The surface this binder covers is a largely helical patch of leucines, valines and alanines, bordered by arginines and an aspartate. It belongs to a bacterial transcriptional activator domain-containing protein from Streptomyces.

Target sequence: MLISDGRGRLRVLVMLALNRSGRQADALAVYLRLAARLTHETGNHAYEQLVSLLLSVRDCHHRLGTPDDFTTYVTDLRAAQKRKRNLMRLMEEHGL

The binder is an 84-residue helical miniprotein that meets the patch mainly through its second and third helices.

Starting sequence: SAEELIDELLEFISEGREEEAAKVILRIFKILKKTKPNPPEAMVDFLEIADEFAFDVEEAGGDKEKIKKAAKEAKKKMLKVVNN

The predicted pose of the binder on its target:
């Protein structure tokens, strides 16, 4: 998980606790809403937060048995955000 | 009550007790899940306010008056999320 300036530390802890509780569908709904908000931000800090969140979304889908849904989600996100070259590079570096 | 949990949350954040704060946030999320027409939206709104306050506490560098002022503003915003 990437936190470059201290902002988002509590958010990360809450996401981890939610994920560990075994409520993967609830966690997924929160993560997707937050990811949608982060796509309206620019800058490497926002991109790092979004990538970290996408890895959590992937984990939720893996645990729910819905990996094809994650593939579709990331494909659509890449298409919508393709102008953000640094975001695309960062996603590719993390196997997204 | 939600207000009592918010007071507890703000105290934990102000003391840098972030793991305990996260647990209180999850308890507040249970309330939001039961009471809000769009729980994920309310949960993200609430989480962003809590995270902003945590950053404000860090930026205050131990200045108790800045922390108290920031806590008042955070509580006002959190109550709007819970009650609206």
């Amino acid at each position: 998980m990437l936190i470059s300036d201290g902002r988002g530390r509590l958010r990360v802890l809450v996401m981890l606790a939610l994920n560990r509780s075994g409520r993967q569908a609830d966690a997924l709904a929160v993560y997707l809403r937050l990811a949608a908000r982060l796509t309206h931000e620019t800058g490497n800090h926002a991109y790092e937060q979004l990538v970290s969140l996408l890895l959590s979304v992937r984990d939720c889908h893996h645990r729910l048995g819905t990996p094809d849904d994650f593939t579709t989600y990331v494909t659509d996100l890449r298409a919508a955000q393709k102008r953000k070259r640094n975001l695309m590079r960062l996603m590719e570096e993390h196997g997204l | 009550s939600a207000e009592e949990l918010i007071d507890e949350l703000l105290e934990f954040i102000s003391e840098g007790r972030e793991e305990e704060a996260a647990k209180v946030i999850l308890r507040i999320f249970k309330i939001l899940k039961k009471t809000k027409p769009n729980p994920p939206e309310a949960m993200v709104d609430f989480l962003e306010i809590a995270d902003e306050f945590a950053f404000d506490v860090e930026e205050a560098g131990g200045d108790k008056e800045k922390i108290k002022k920031a806590a008042k503003e955070a509580k006002k915003k959190m109550l709007k999320v819970v009650n609206n």

Every structure and binding outcome here is predicted by computation, and none is measured. Each round changes the binder and compares it with the reference, the best design so far.

The first round, V44I with D51I, is predicted to impair binding. On helix 3, binder Val44 rests against target Arg33, Leu34 and Arg37, while Asp51 forms salt bridges with target Arg7 and Arg11 and a hydrogen bond to the Gly8 backbone. Isoleucine cannot make those polar interactions, but the variant has no reliable placement, and neither change can be blamed alone.

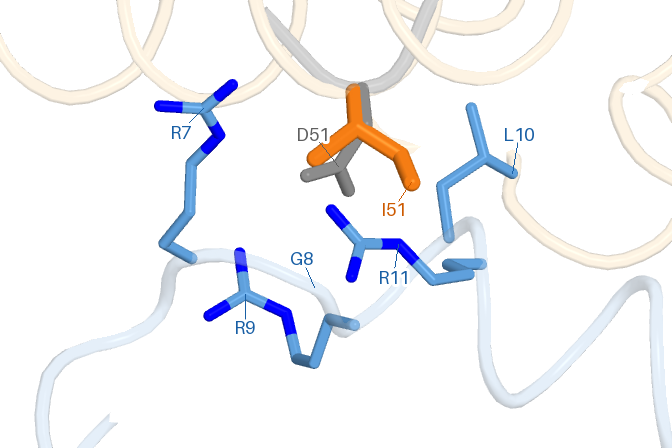
D51I laid onto the earlier pose near target Arg7 to Arg11, with the old side chain gray, the new one orange and target residues blue. Dashes in these pictures mark polar contacts in a single prediction; the text goes by what most predictions agree on, which may be fewer bonds.

With E48D and A50F, the design is predicted to bind more weakly. Binder Glu48 pairs with target Arg37, and Ala50 just grazes target Leu10. A shorter acid may reach poorly, or the ring may crowd the interface, though the new pose is too uncertain to tell.

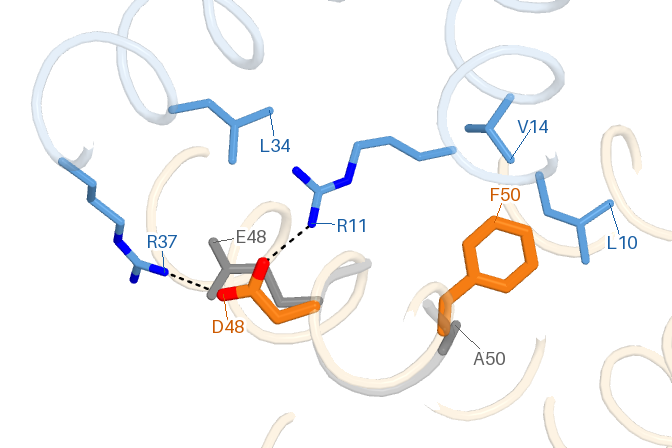
E48D and A50F with target Leu10, Arg11 and Arg37.

L47F alone is also predicted to impair binding. Binder Leu47 lies against target Arg11 and Val14, and the variant cannot be placed with confidence. Both side chains are hydrophobic, so the likely problem is the size and rigidity of the ring.

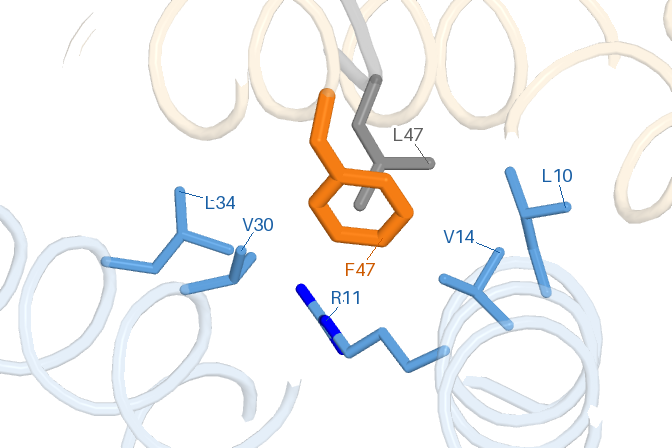
L47F among target Leu10, Arg11, Val14, Val30 and Leu34.

K30D with D45N is predicted to improve binding, and both enter the reference. On helix 2, Lys30 only brushed target Arg23, a like charge, whereas Asp30 forms a salt bridge with it. Binder Asn45 replaces a salt bridge to target Arg37 with a hydrogen bond. Elsewhere, binder Lys33 settles against target Asp26, and binder Asp51 loses its bonds to target Arg7 and Gly8. The charge reversal is a plausible source of the gain, but it is not tested alone.

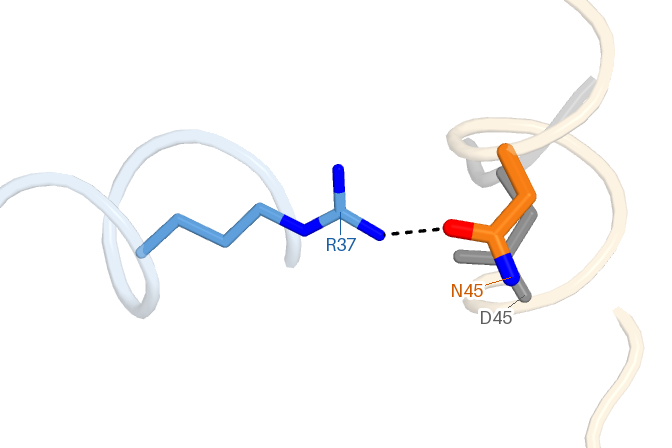
D45N beside target Arg37.

The F12L variant is predicted to bind more tightly and becomes the reference. Neither side chain at this helix 1 position keeps a contact with the target, so the interface offers no explanation.

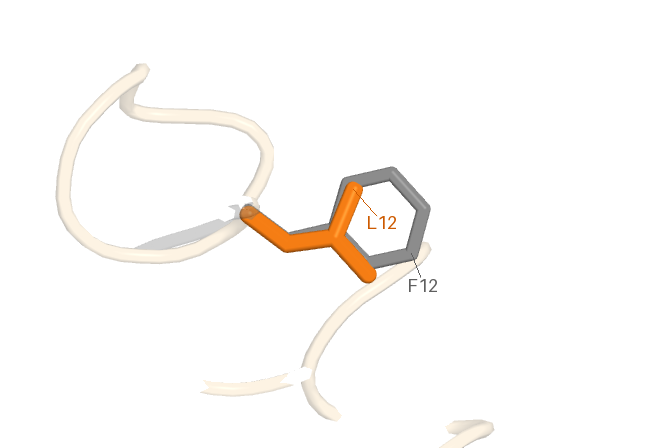
F12L, with no target residue near enough to draw.

D51E with D56K leaves predicted binding about the same, and neither is kept. Binder Glu51 preserves the salt bridge to target Arg11 and also lies along that side chain. Binder position 56 stays clear of the target with either charge.

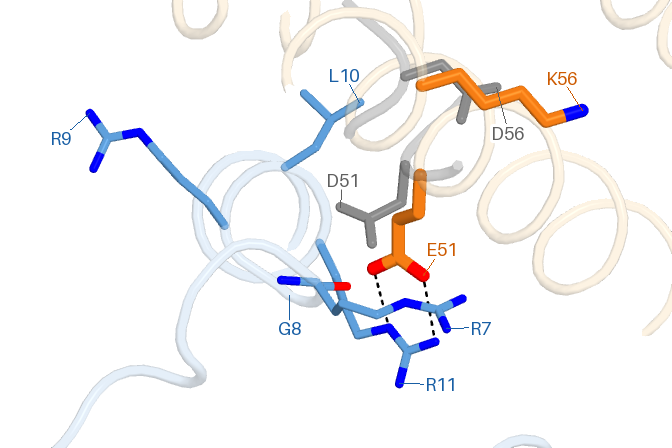
D51E and D56K with target Arg7 to Arg11.

L26E is predicted to impair binding severely. On helix 2, Leu26 covers target Val14, Ala17 and Leu18. Of these, glutamate retains only Ala17, while adding a hydrogen bond to target Ser21. That bond probably cannot repay the cost of putting a charge on a nonpolar surface.

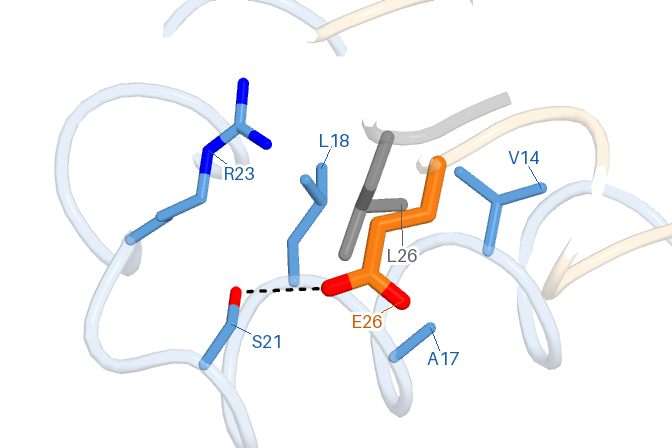
L26E with target Val14, Ala17, Leu18 and Ser21.

E18L makes little difference to predicted binding, so the reference stands. The leucine, on helix 2, still leans on target Arg9 but gives up the salt bridge, while binder Glu48 switches from target Arg37 to Arg11. The charge at position 18 seems dispensable here.

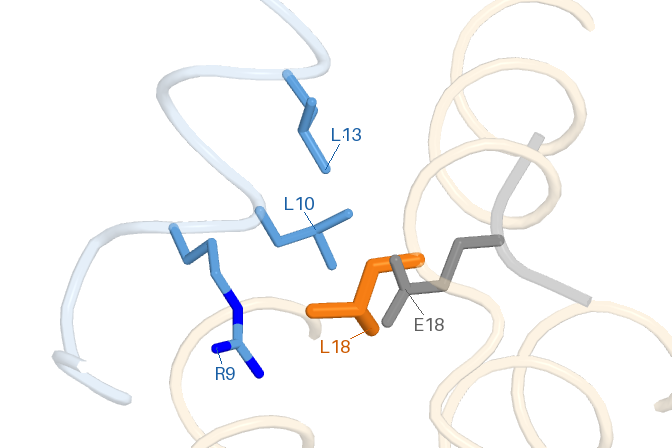
E18L near target Arg9, Leu10 and Leu13.

Combining L26E with L32R gives a design predicted to bind far more weakly. It has no dependable pose. Binder Leu32 had no lasting contact with the target, and losing Leu26 from target Val14, Ala17 and Leu18 could account for the result, given how L26E fares alone.

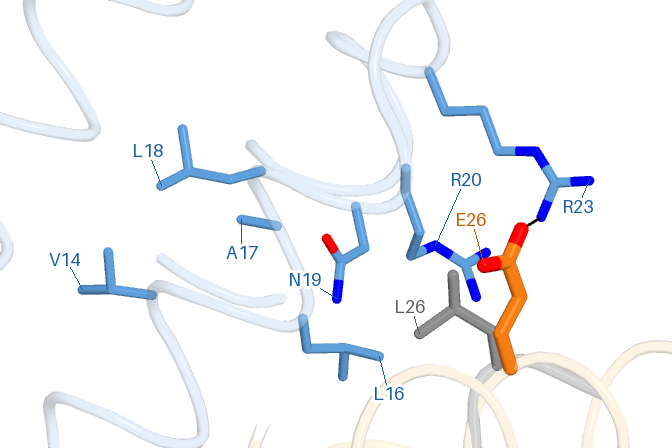
L26E near target Val14, Ala17, Leu18 and Arg23.

L26V is predicted to improve binding and is carried forward. Valine keeps the contact with target Leu18 but lets go of Val14 and Ala17, and binder Glu41 now rests against target Arg33. The local contacts do not explain the gain; perhaps a smaller side chain that is still nonpolar lets the helices seat better.

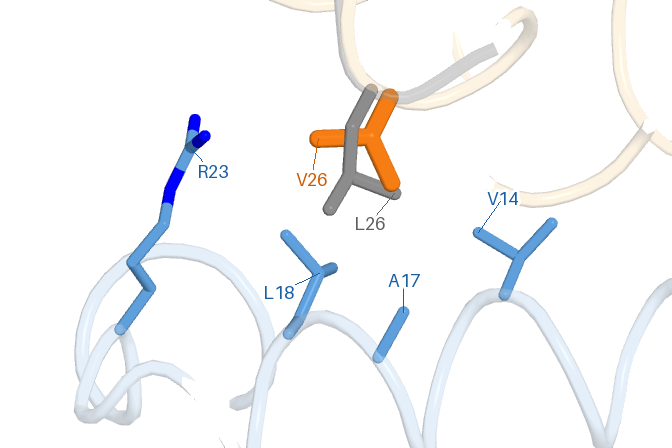
L26V with target Val14, Ala17 and Leu18.

With P40D, binding is predicted to be much weaker. Pro40, early in helix 3, sits against target Ala29, which the aspartate hardly reaches. Although binder Val44 gains a contact with target Val30, the compact proline ring probably suits this spot better than a charge, and it may also shape the start of the helix.

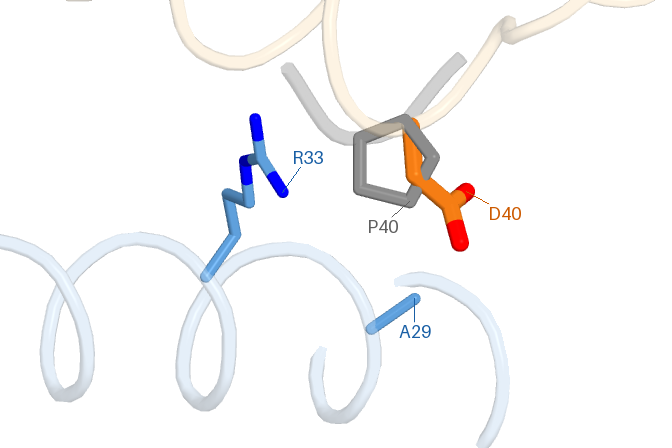
P40D beside target Ala29 and Arg33.

V44I with E58L is predicted to bind more tightly, and the reference takes both. Binder Ile44 keeps target Arg33, Leu34 and Arg37 and extends to Val30. Binder Glu58 only skimmed target Gly6, and Leu58 holds no contact. The surroundings adjust too: binder Phe29 gains target Leu18, Pro40 replaces Met43 against target Val30, and binder Asp51 trades its salt bridge with target Arg11 for a hydrogen bond to the Leu10 backbone. Better filling by isoleucine is the likelier cause, though the changes come together.

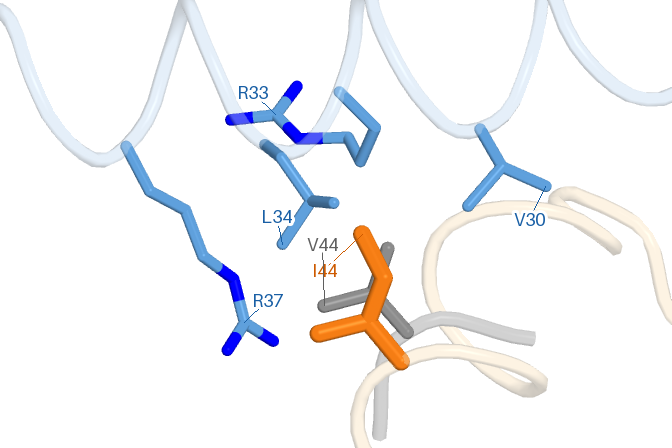
V44I with target Val30, Arg33, Leu34 and Arg37.

A54V with F55D leaves predicted binding essentially unchanged, and the pair is not retained. On helix 3, Val54 makes fuller contact with target Leu10 than alanine did, while Asp55 loses the contact that phenylalanine had with target Arg7. The effects may cancel, or both may be small.

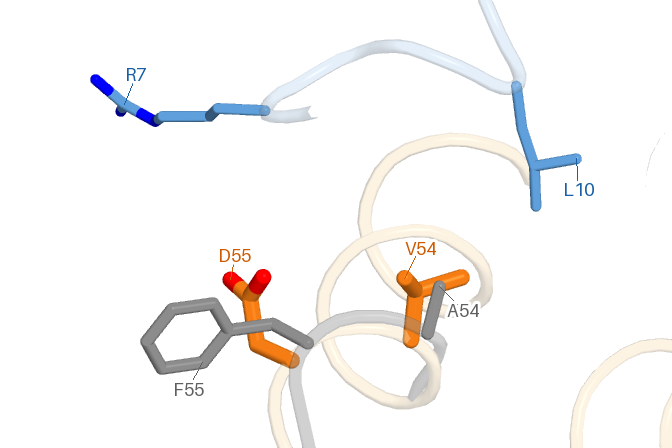
A54V and F55D with target Arg7 and Leu10.

I25N with N45G is predicted to impair binding greatly. On helix 2, Ile25 spans target Leu10 and Val14, but asparagine reaches only Val14. Binder Gly45 loses the hydrogen bond to target Arg37, and glycine tends to destabilize helices. Either change could be costly.

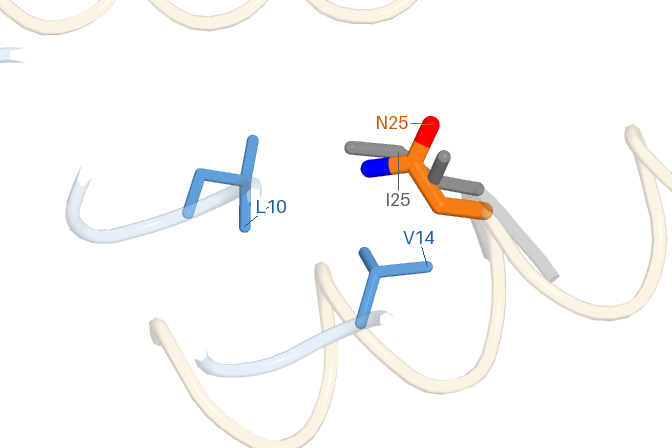
I25N beside target Leu10 and Val14.

The design carrying E41W and D51I is predicted to bind far more weakly. Binder Glu41 had salt bridges to target Arg33 and Arg37, and Asp51 bonded to the backbone of target Leu10. The variant's position is unresolved, but removing acids near both arginine clusters is a reasonable explanation.

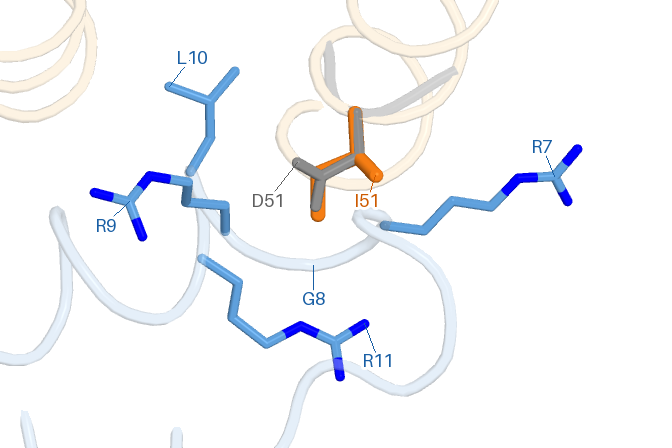
D51I laid onto the earlier pose, with target Arg7 to Arg11.

With F55Q, the design is predicted to bind about as well as the reference, which stays in place. Binder Phe55 rests against target Arg7, whereas glutamine only brushes it. Giving up the ring costs little, which suggests that this contact contributes little to the interface.

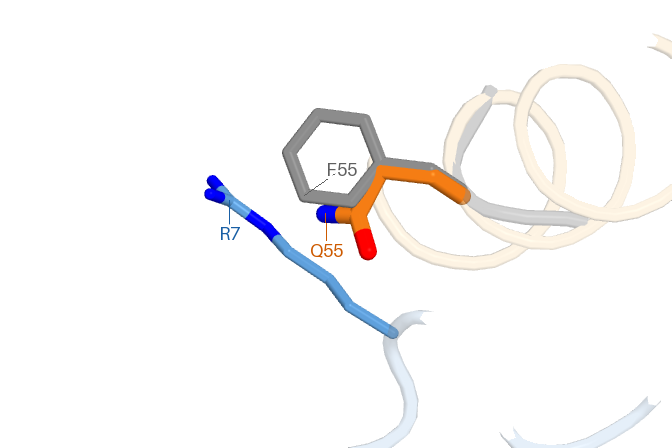
F55Q beside target Arg7.

E18W with D30W is predicted to impair binding sharply. The tryptophans lie against target Arg9 and Arg23 respectively, but both salt bridges are gone. Since leucine was tolerated at binder position 18, suspicion falls on the loss of Asp30 or on the bulk of the rings.

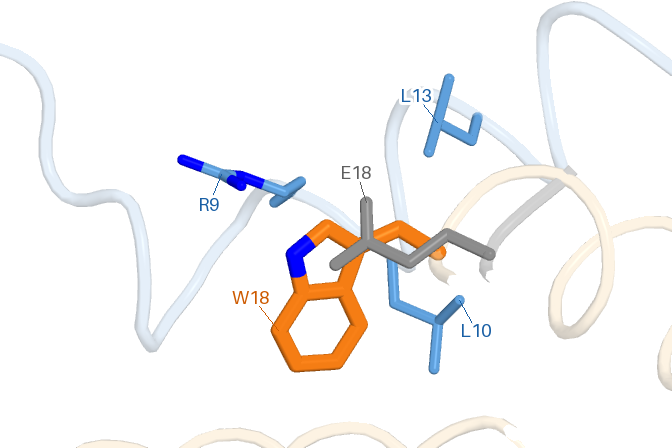
E18W near target Arg9, Leu10 and Leu13.

I44V with D51E is predicted to bind more weakly. Binder residues 44 and 40 both lose target Val30, and Glu51 pairs with target Arg11 in place of the backbone bond to Leu10. D51E was tolerated in an earlier pair, which points toward Ile44 mattering, although that earlier reference had no such backbone bond to lose.

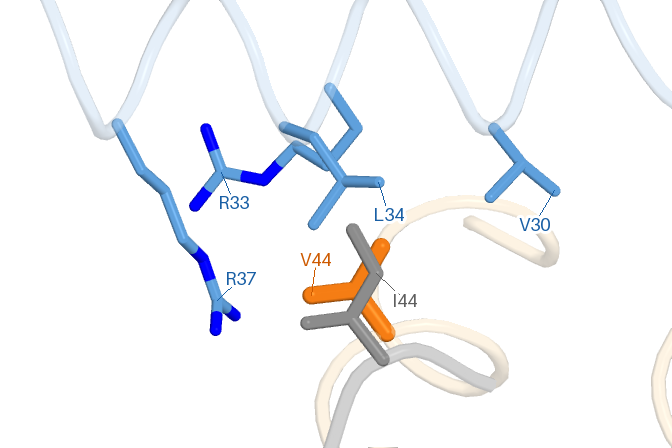
I44V with target Val30, Arg33, Leu34 and Arg37.

A22M with A54L is predicted to impair binding heavily. On helix 2, Ala22 fits against target Leu13 and Val14, whereas methionine meets Leu13 and Ala17. Binder Leu54 engages target Arg9 and Leu10. Despite the new contacts, the larger side chains may hold the surfaces apart, and their effects cannot be separated.

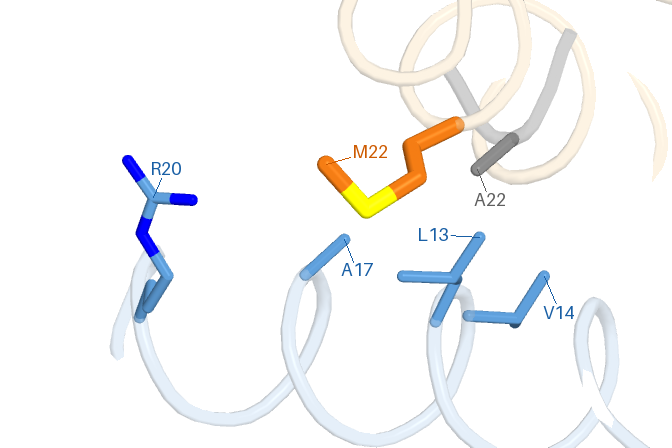
A22M with target Leu13, Val14, Ala17 and Arg20.

The best design overall carries F12L, L26V, K30D, V44I, D45N and E58L. It is predicted to bind far more tightly than the start, with a confidently modelled interface.

Final sequence: SAEELIDELLELISEGREEEAAKVIVRIFDILKKTKPNPPEAMINFLEIADEFAFDVLEAGGDKEKIKKAAKEAKKKMLKVVNN

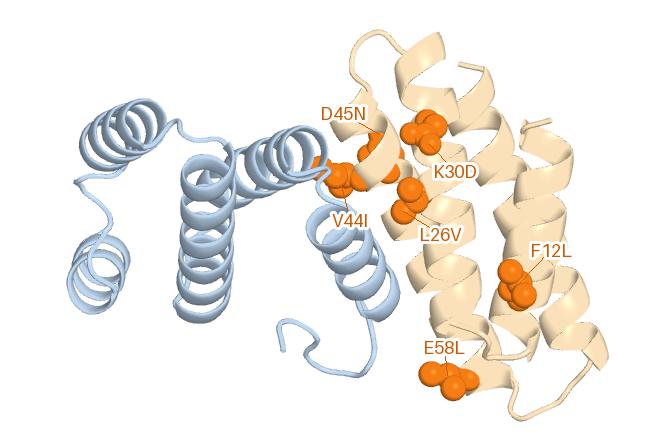
The final complex, with the target pale blue, the binder pale orange and the changed side chains as orange spheres.

For this target, the predictions favor a closely fitted nonpolar center with polar partners around it. On the binder, that means a small Ala22, a hydrophobic Ile25 and Leu47 around target Val14, a compact Val26 at target Leu18, and Pro40 and Ile44 over the stretch from target Ala29 to Arg37. At the rim, the favored design sets Asp30 against target Arg23, Lys33 against target Asp26, and Glu41, Asn45 and Glu48 around target Arg37, with Asp51 bonding to the target backbone. Binder positions 18 and 55 appear more forgiving. The predictions argue against an acid at 26 or 40 and phenylalanine at 47. Less directly, from paired changes, they also discourage extra bulk at 22, a polar residue at 25, and hydrophobic replacements for the acids at 30, 41 and 51.